Engineer: The target is an archaeal EthD domain-containing protein, possibly just one domain of it: MPEKNIGFIVMYHQPEDKKKFDKRYQKHLAVFEENAGNVVESAEVLKVDDESFYQMAIVKFKPGTDFNAMMNSPAMKIVVDDVLDFVPEDKFKVFPITQTLY

The starting design is a 92-residue minibinder: PRVLEITLPLKDANDVSYAVLDDEGEEIFTMFLSAKEVDGKSVMRFLVLDPEQDLTKPLTLRITSEDLPPGGLPDGIYDTPLKDNVRVIPLN

Here is the predicted structure of the unmutated complex.
Amino acid sequence: MPEKNIGFIVMYHQPEDKKKFDKRYQKHLAVFEENAGNVVESAEVLKVDDESFYQMAIVKFKPGTDFNAMMNSPAMKIVVDDVLDFVPEDKFKVFPITQTLY
Amino acid sequence: PRVLEITLPLKDANDVSYAVLDDEGEEIFTMFLSAKEVDGKSVMRFLVLDPEQDLTKPLTLRITSEDLPPGGLPDGIYDTPLKDNVRVIPLN
Repeated sequence: MPEKNIGFIVMYHQPEDKKKFDKRYQKHLAVFEENAGNVVESAEVLKVDDESFYQMAIVKFKPGTDFNAMMNSPAMKIVVDDVLDFVPEDKFKVFPITQTLY
Repeated sequence: PRVLEITLPLKDANDVSYAVLDDEGEEIFTMFLSAKEVDGKSVMRFLVLDPEQDLTKPLTLRITSEDLPPGGLPDGIYDTPLKDNVRVIPLN
């Protein structure tokens, strides 16, 4: 059976320094690719025109990936440690994605 | 969003996977955030990904060590019921 949760969205709140955030985020993308890239089907990063939110990442896992196991795995721990180096816990939100076929 | 803060007397294991189980043994949706040593204990934090998740009933932490070389926990599945060693922390 396909996994109900197929990936996640991360919403980043407005940073204190956008240029510093953008530069540091490039390193984060490399860390994410090294550790989770083998299970990722697609990833998109979008700037958000909003007062509170600055950036959104949409990550979809390859079919057959166990979502909850991945989100609590050693690989994701490395990814989460990296984001927490430059984004406080209360400055990003994570939303699982589910898929409904129409 | 809510964070589960779990305190265990064991040292951190770097190459294990976690699952938080509800009172029916079903996995709740979480993302592991961190583990820090505080006063000789491991304090772990998990982001709860479902805002409607019921956290008022007993929880269990499952630790799986399966693909790791010797040096940490032996391979296996370790279930630890959570009582006074878990806190629910709301985040803004």

How does it sit?

Analyst: All structures and outcomes here are computed, not measured. The binder's Y18, I28, T30 and F32 form backbone hydrogen bonds with a target helix carrying N68, M71 and N72. Binder residues F29, M31, L47 and L49 cover a hydrophobic patch made of the target's F67, M71, V80, V94 and P96, while binder R45 forms a salt bridge with target E89.

Engineer: Round one makes P1E in strand 1 and F32Y in strand 4. What happens?

Analyst: The pair ranks higher and becomes the parent, the design that further mutations build on. E1 rests against target K93, where proline had no steady contact. Y32 keeps phenylalanine's backbone bonds to target M71 and N72 and its packing on K77. Glutamate plausibly suits the nearby lysine, but neither mutation can take the credit alone.

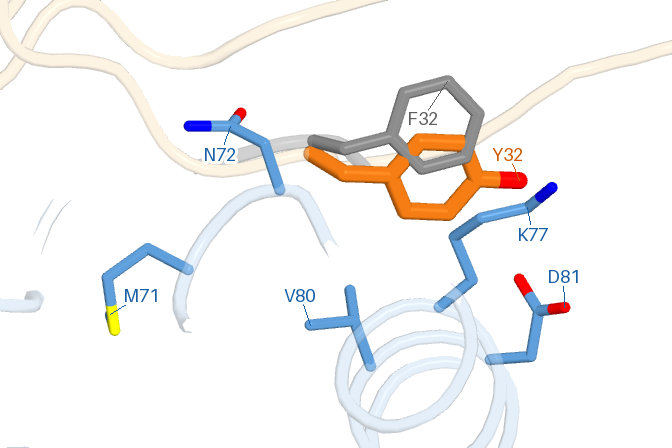
F32Y near target M71, N72 and K77, with the old side chain gray, the new one orange and target residues blue. Throughout, dashed lines are the polar contacts of just the one model drawn; the text counts only contacts that most of the models share.

Engineer: What about M31H, in strand 4?

Analyst: Predicted binding is far weaker, so methionine stays. It lies against target M71, V80 and V94, whereas the histidine variant cannot be placed reliably. A rigid, polar ring probably fits that greasy surface poorly.

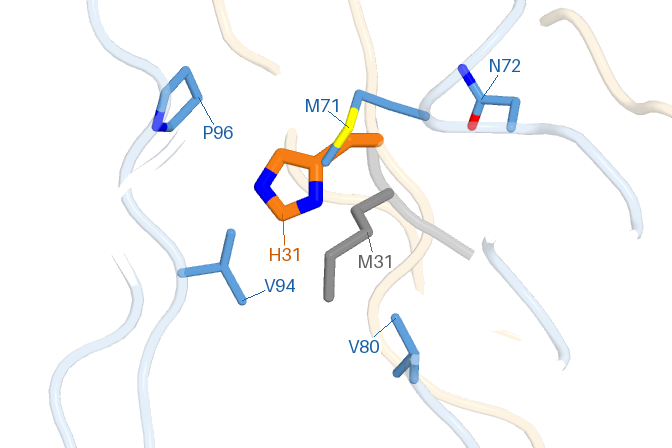
M31H beside target M71, V80 and V94.

Engineer: And I28S, in the loop before that strand?

Analyst: It ranks far lower and is dropped. I28 bonds to target N68 through its backbone, which serine could also do, yet no dependable binding arrangement emerges. The contacts don't explain this; perhaps isoleucine supports the loop's shape.

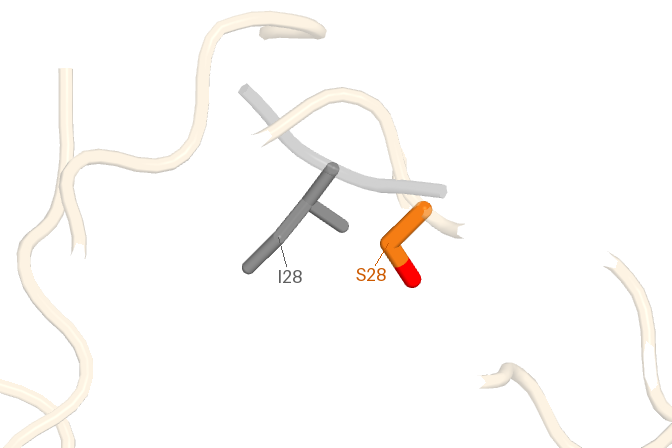
I28S, with no target residue close enough to draw.

Engineer: How does L33F fare in strand 4?

Analyst: It ranks lower, and leucine remains. L33 only grazes target V80, D81, L84 and E89, while phenylalanine packs against E89 and F92. Binder Y32 and S34 gain hydrogen bonds to target D81 and E89 respectively, but binder F29 loses its contact with target N68. The ring may shift the interface, though the cause of the drop is unclear.

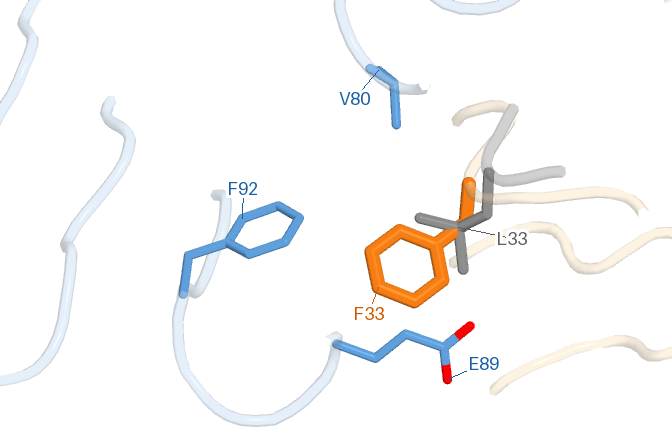
L33F with target V80, E89 and F92.

Engineer: Round five is the loop mutation F29M.

Analyst: Predicted binding is stronger, making this the new parent. In the previous parent, phenylalanine lies against target N5 and N68; methionine keeps N5 and reaches F67 and P96. Its flexible chain probably settles into the hydrophobic patch more easily.

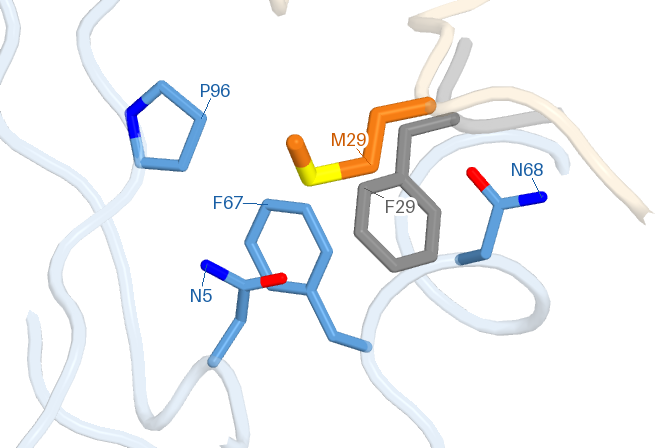
F29M among target N5, F67, N68 and P96.

Engineer: What does V16Y do, in another loop?

Analyst: It ranks higher and is kept. Valine skims target N72, P74 and K77, and tyrosine only skims N72 and P74. Around target K77, however, binder N14 gains packing and L33 a backbone hydrogen bond, while Y18 loses packing and A13 a backbone bond. The benefit may therefore be indirect.

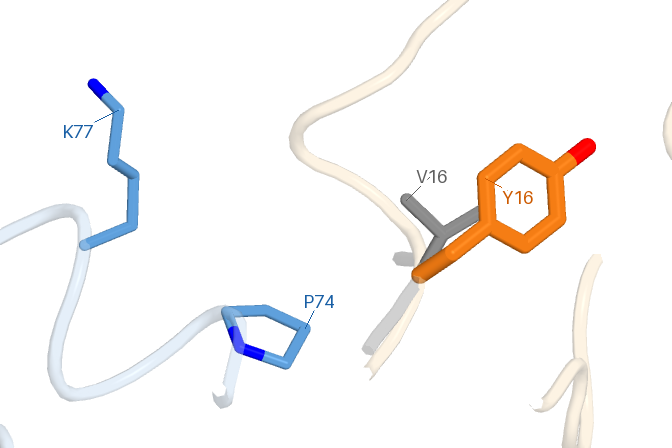
V16Y near target P74 and K77.

Engineer: Next come E27S in strand 3 and L49I in a loop.

Analyst: Together they rank far lower, and neither is carried forward. Serine gives up E27's hydrogen bond to target N68, though it also removes a negative charge near target D66. Isoleucine retains leucine's contacts with target F67, V94 and P96 and adds F95. The lost bond or isoleucine's different branching could be responsible, but this round cannot separate them.

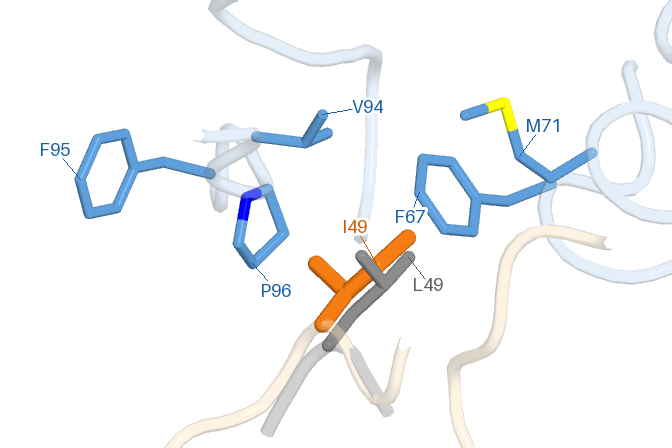
L49I against target F67, V94, F95 and P96.

Engineer: What about Y32F with S34T, both in strand 4?

Analyst: This combination ranks higher and becomes the parent. The restored phenylalanine keeps the backbone bonds and the packing on target K77. Like serine, T34 brushes K77, and it also brushes target L84. Binder L33 now packs against L84 but loses its backbone bond to K77, while binder N14 gains a hydrogen bond to that lysine. Threonine's preference for strands may help, although its effect isn't isolated.

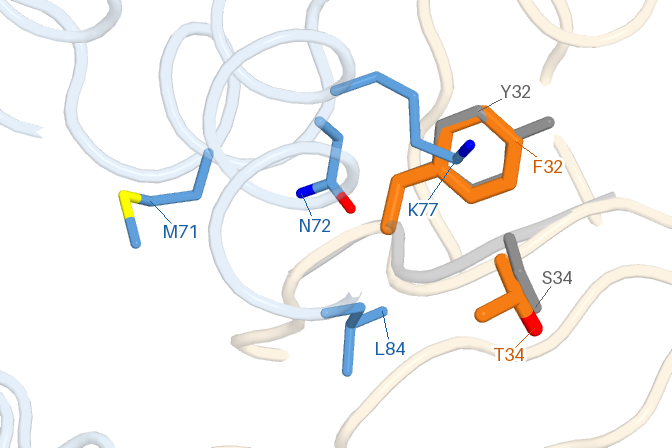
Y32F and S34T with target M71, N72, K77 and L84.

Engineer: Round nine pairs E27D with R45K, in strand 5.

Analyst: The ranking is essentially unchanged, so the parent stands. Aspartate still hydrogen-bonds to target N68, and lysine still forms the salt bridge with target E89. Both mutations preserve charge and partner, which fits the result.

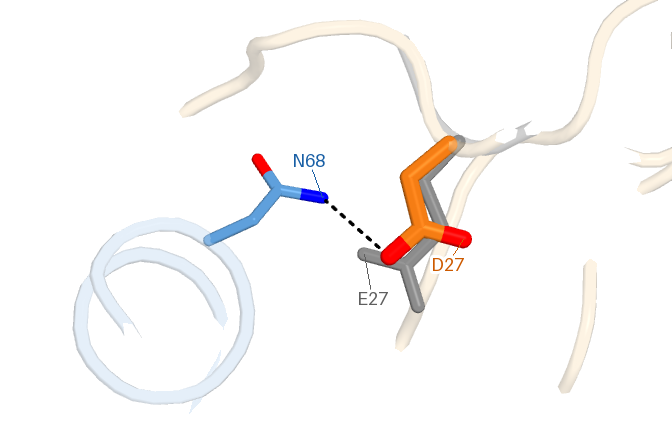
E27D beside target N68.

Engineer: And A35S, in strand 4, with R45E?

Analyst: Predicted binding stays about the same, and neither is kept. Binder position 35 has only glancing contact with target K77 either way. E45 replaces the salt bridge with a like charge near target E89, while binder L91 gains packing on E89. The bridge seems dispensable, unless other changes compensate.

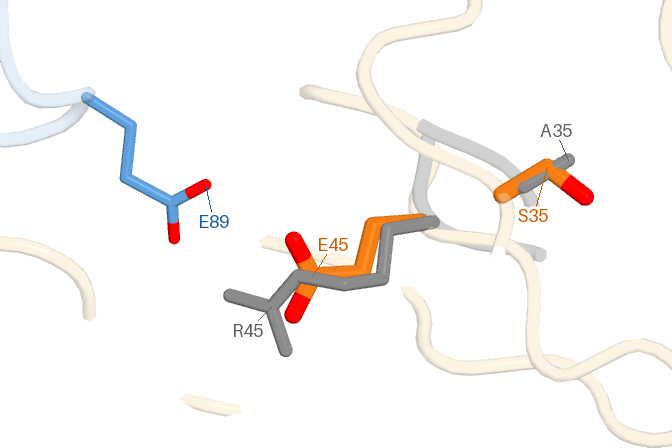
R45E and A35S with target E89.

Engineer: How do Y16S and T30S do together?

Analyst: They rank lower and are set aside. In strand 4, S30 keeps all of threonine's hydrogen bonds to target N68 and N72. S16 still skims target N72 and P74, losing only a faint touch on S73. These contacts explain little; either smaller side chain might support the binder's local shape less well.

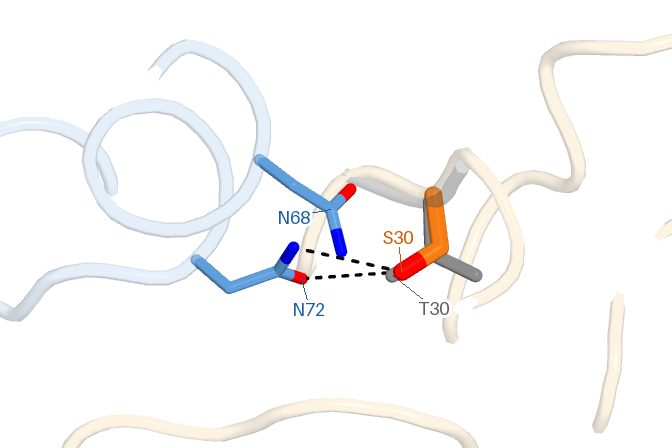
T30S beside target N68 and N72.

Engineer: What about N92D, at the binder's C-terminus?

Analyst: It ranks about level with the parent, which stays. Asparagine hardly reaches target K93. Aspartate makes a backbone hydrogen bond to it but brings a negative charge near target D90. These effects may cancel, or the terminus may matter little.

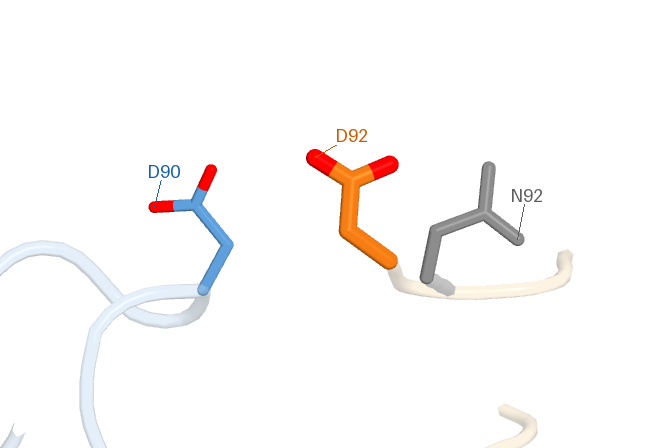
N92D near target D90.

Engineer: Round thirteen is T30R.

Analyst: Predicted binding becomes far weaker, so threonine is retained. T30 bonds through its backbone to target N68 and N72, and through its side chain to N72. With arginine, the model finds no trustworthy placement. A long, charged side chain probably cannot fit where the chains meet so closely.

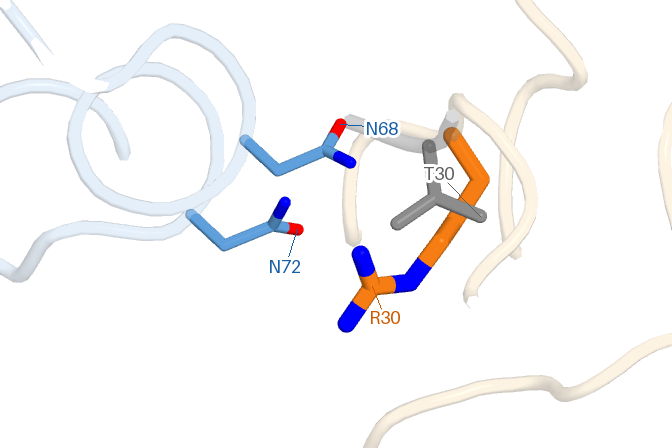
T30R with target N68 and N72.

Engineer: And L68Y, in a binder loop?

Analyst: There is no real change in rank, and it isn't adopted. Neither leucine nor tyrosine makes lasting contact with the target, which probably explains the indifference.

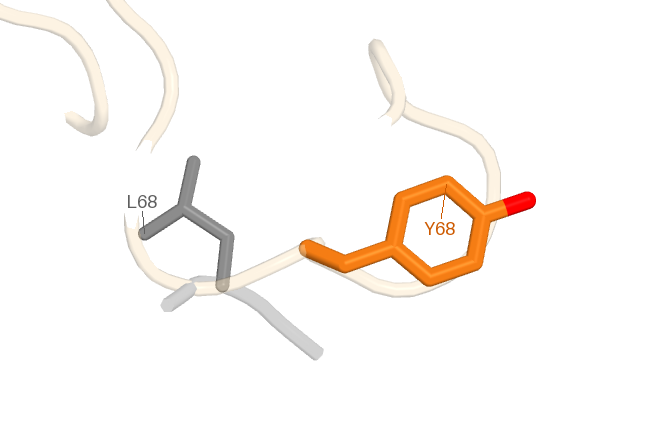
L68Y, with no target residue near enough to show.

Engineer: What does N92W do?

Analyst: It roughly ties with the parent, so asparagine remains. A light touch on target K93 gives way to one on target D90. The large ring apparently finds no surface to bury itself against.

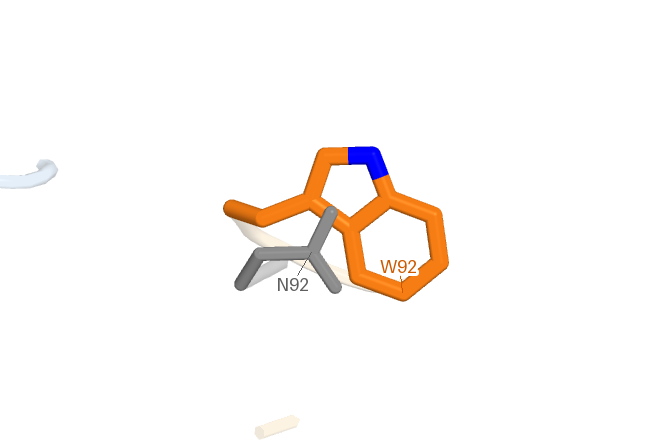
N92W, with no target residue within drawing range.

Engineer: How does L33F fare on the current parent?

Analyst: This time it ranks about the same, and leucine stays. L33 rests on target L84; phenylalanine adds V80, E89 and F92. Binder M29 gains contact with target N5, but binder R45 loses its salt bridge. The same mutation ranked lower earlier, so its effect seems to depend on the surrounding sequence, and in neither setting does broader contact raise the rank.

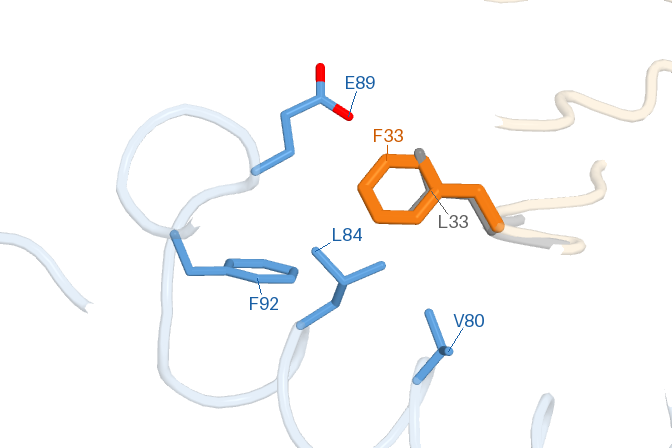
L33F among target V80, L84, E89 and F92.

Engineer: Which design ranks highest overall?

Analyst: The one from round eight: ERVLEITLPLKDANDYSYAVLDDEGEEIMTMFLTAKEVDGKSVMRFLVLDPEQDLTKPLTLRITSEDLPPGGLPDGIYDTPLKDNVRVIPLN

It carries P1E, V16Y, F29M and S34T, with position 32 back to phenylalanine. It ranks far higher than the start, and its interface is predicted with confidence.

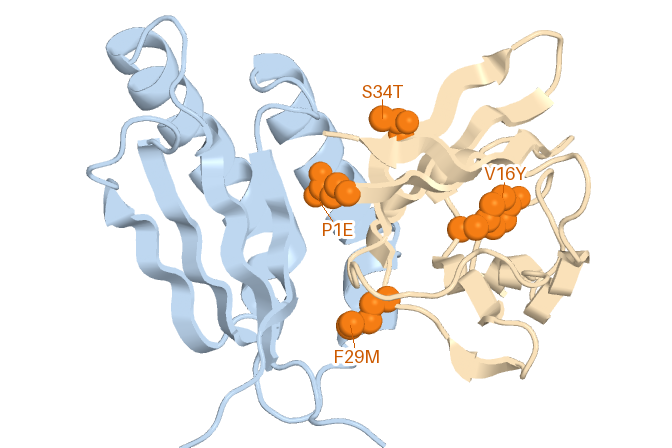
The final complex, with the target pale blue, the binder pale orange and side chains that differ from the start as orange spheres.

Engineer: So what does this target want from a binder?

Analyst: The predictions favor backbone hydrogen bonds from binder positions 18, 28, 30 and 32 to the target helix at N68, M71 and N72, alongside nonpolar cover for target F67, V80, V94 and P96. Flexible methionines suit binder positions 29 and 31, with leucines at 47 and 49 completing that cover. Isoleucine is favored at 28 and compact threonine at 30. Around target K77 and L84, the top design has N14, F32 and L33, with Y16 possibly helping indirectly.

Support for the binder's E1, which ends up in a salt bridge with target K93, for T34 and for an acidic hydrogen-bonding residue at 27 comes only from paired mutations. The changes tried at binder positions 35, 45, 68 and 92 make little difference.

The predictions most clearly disfavor histidine at 31, serine at 28, arginine at 30 and E27S combined with L49I. Y16S with T30S also costs rank, and an aromatic ring at 33 brings no advantage over leucine.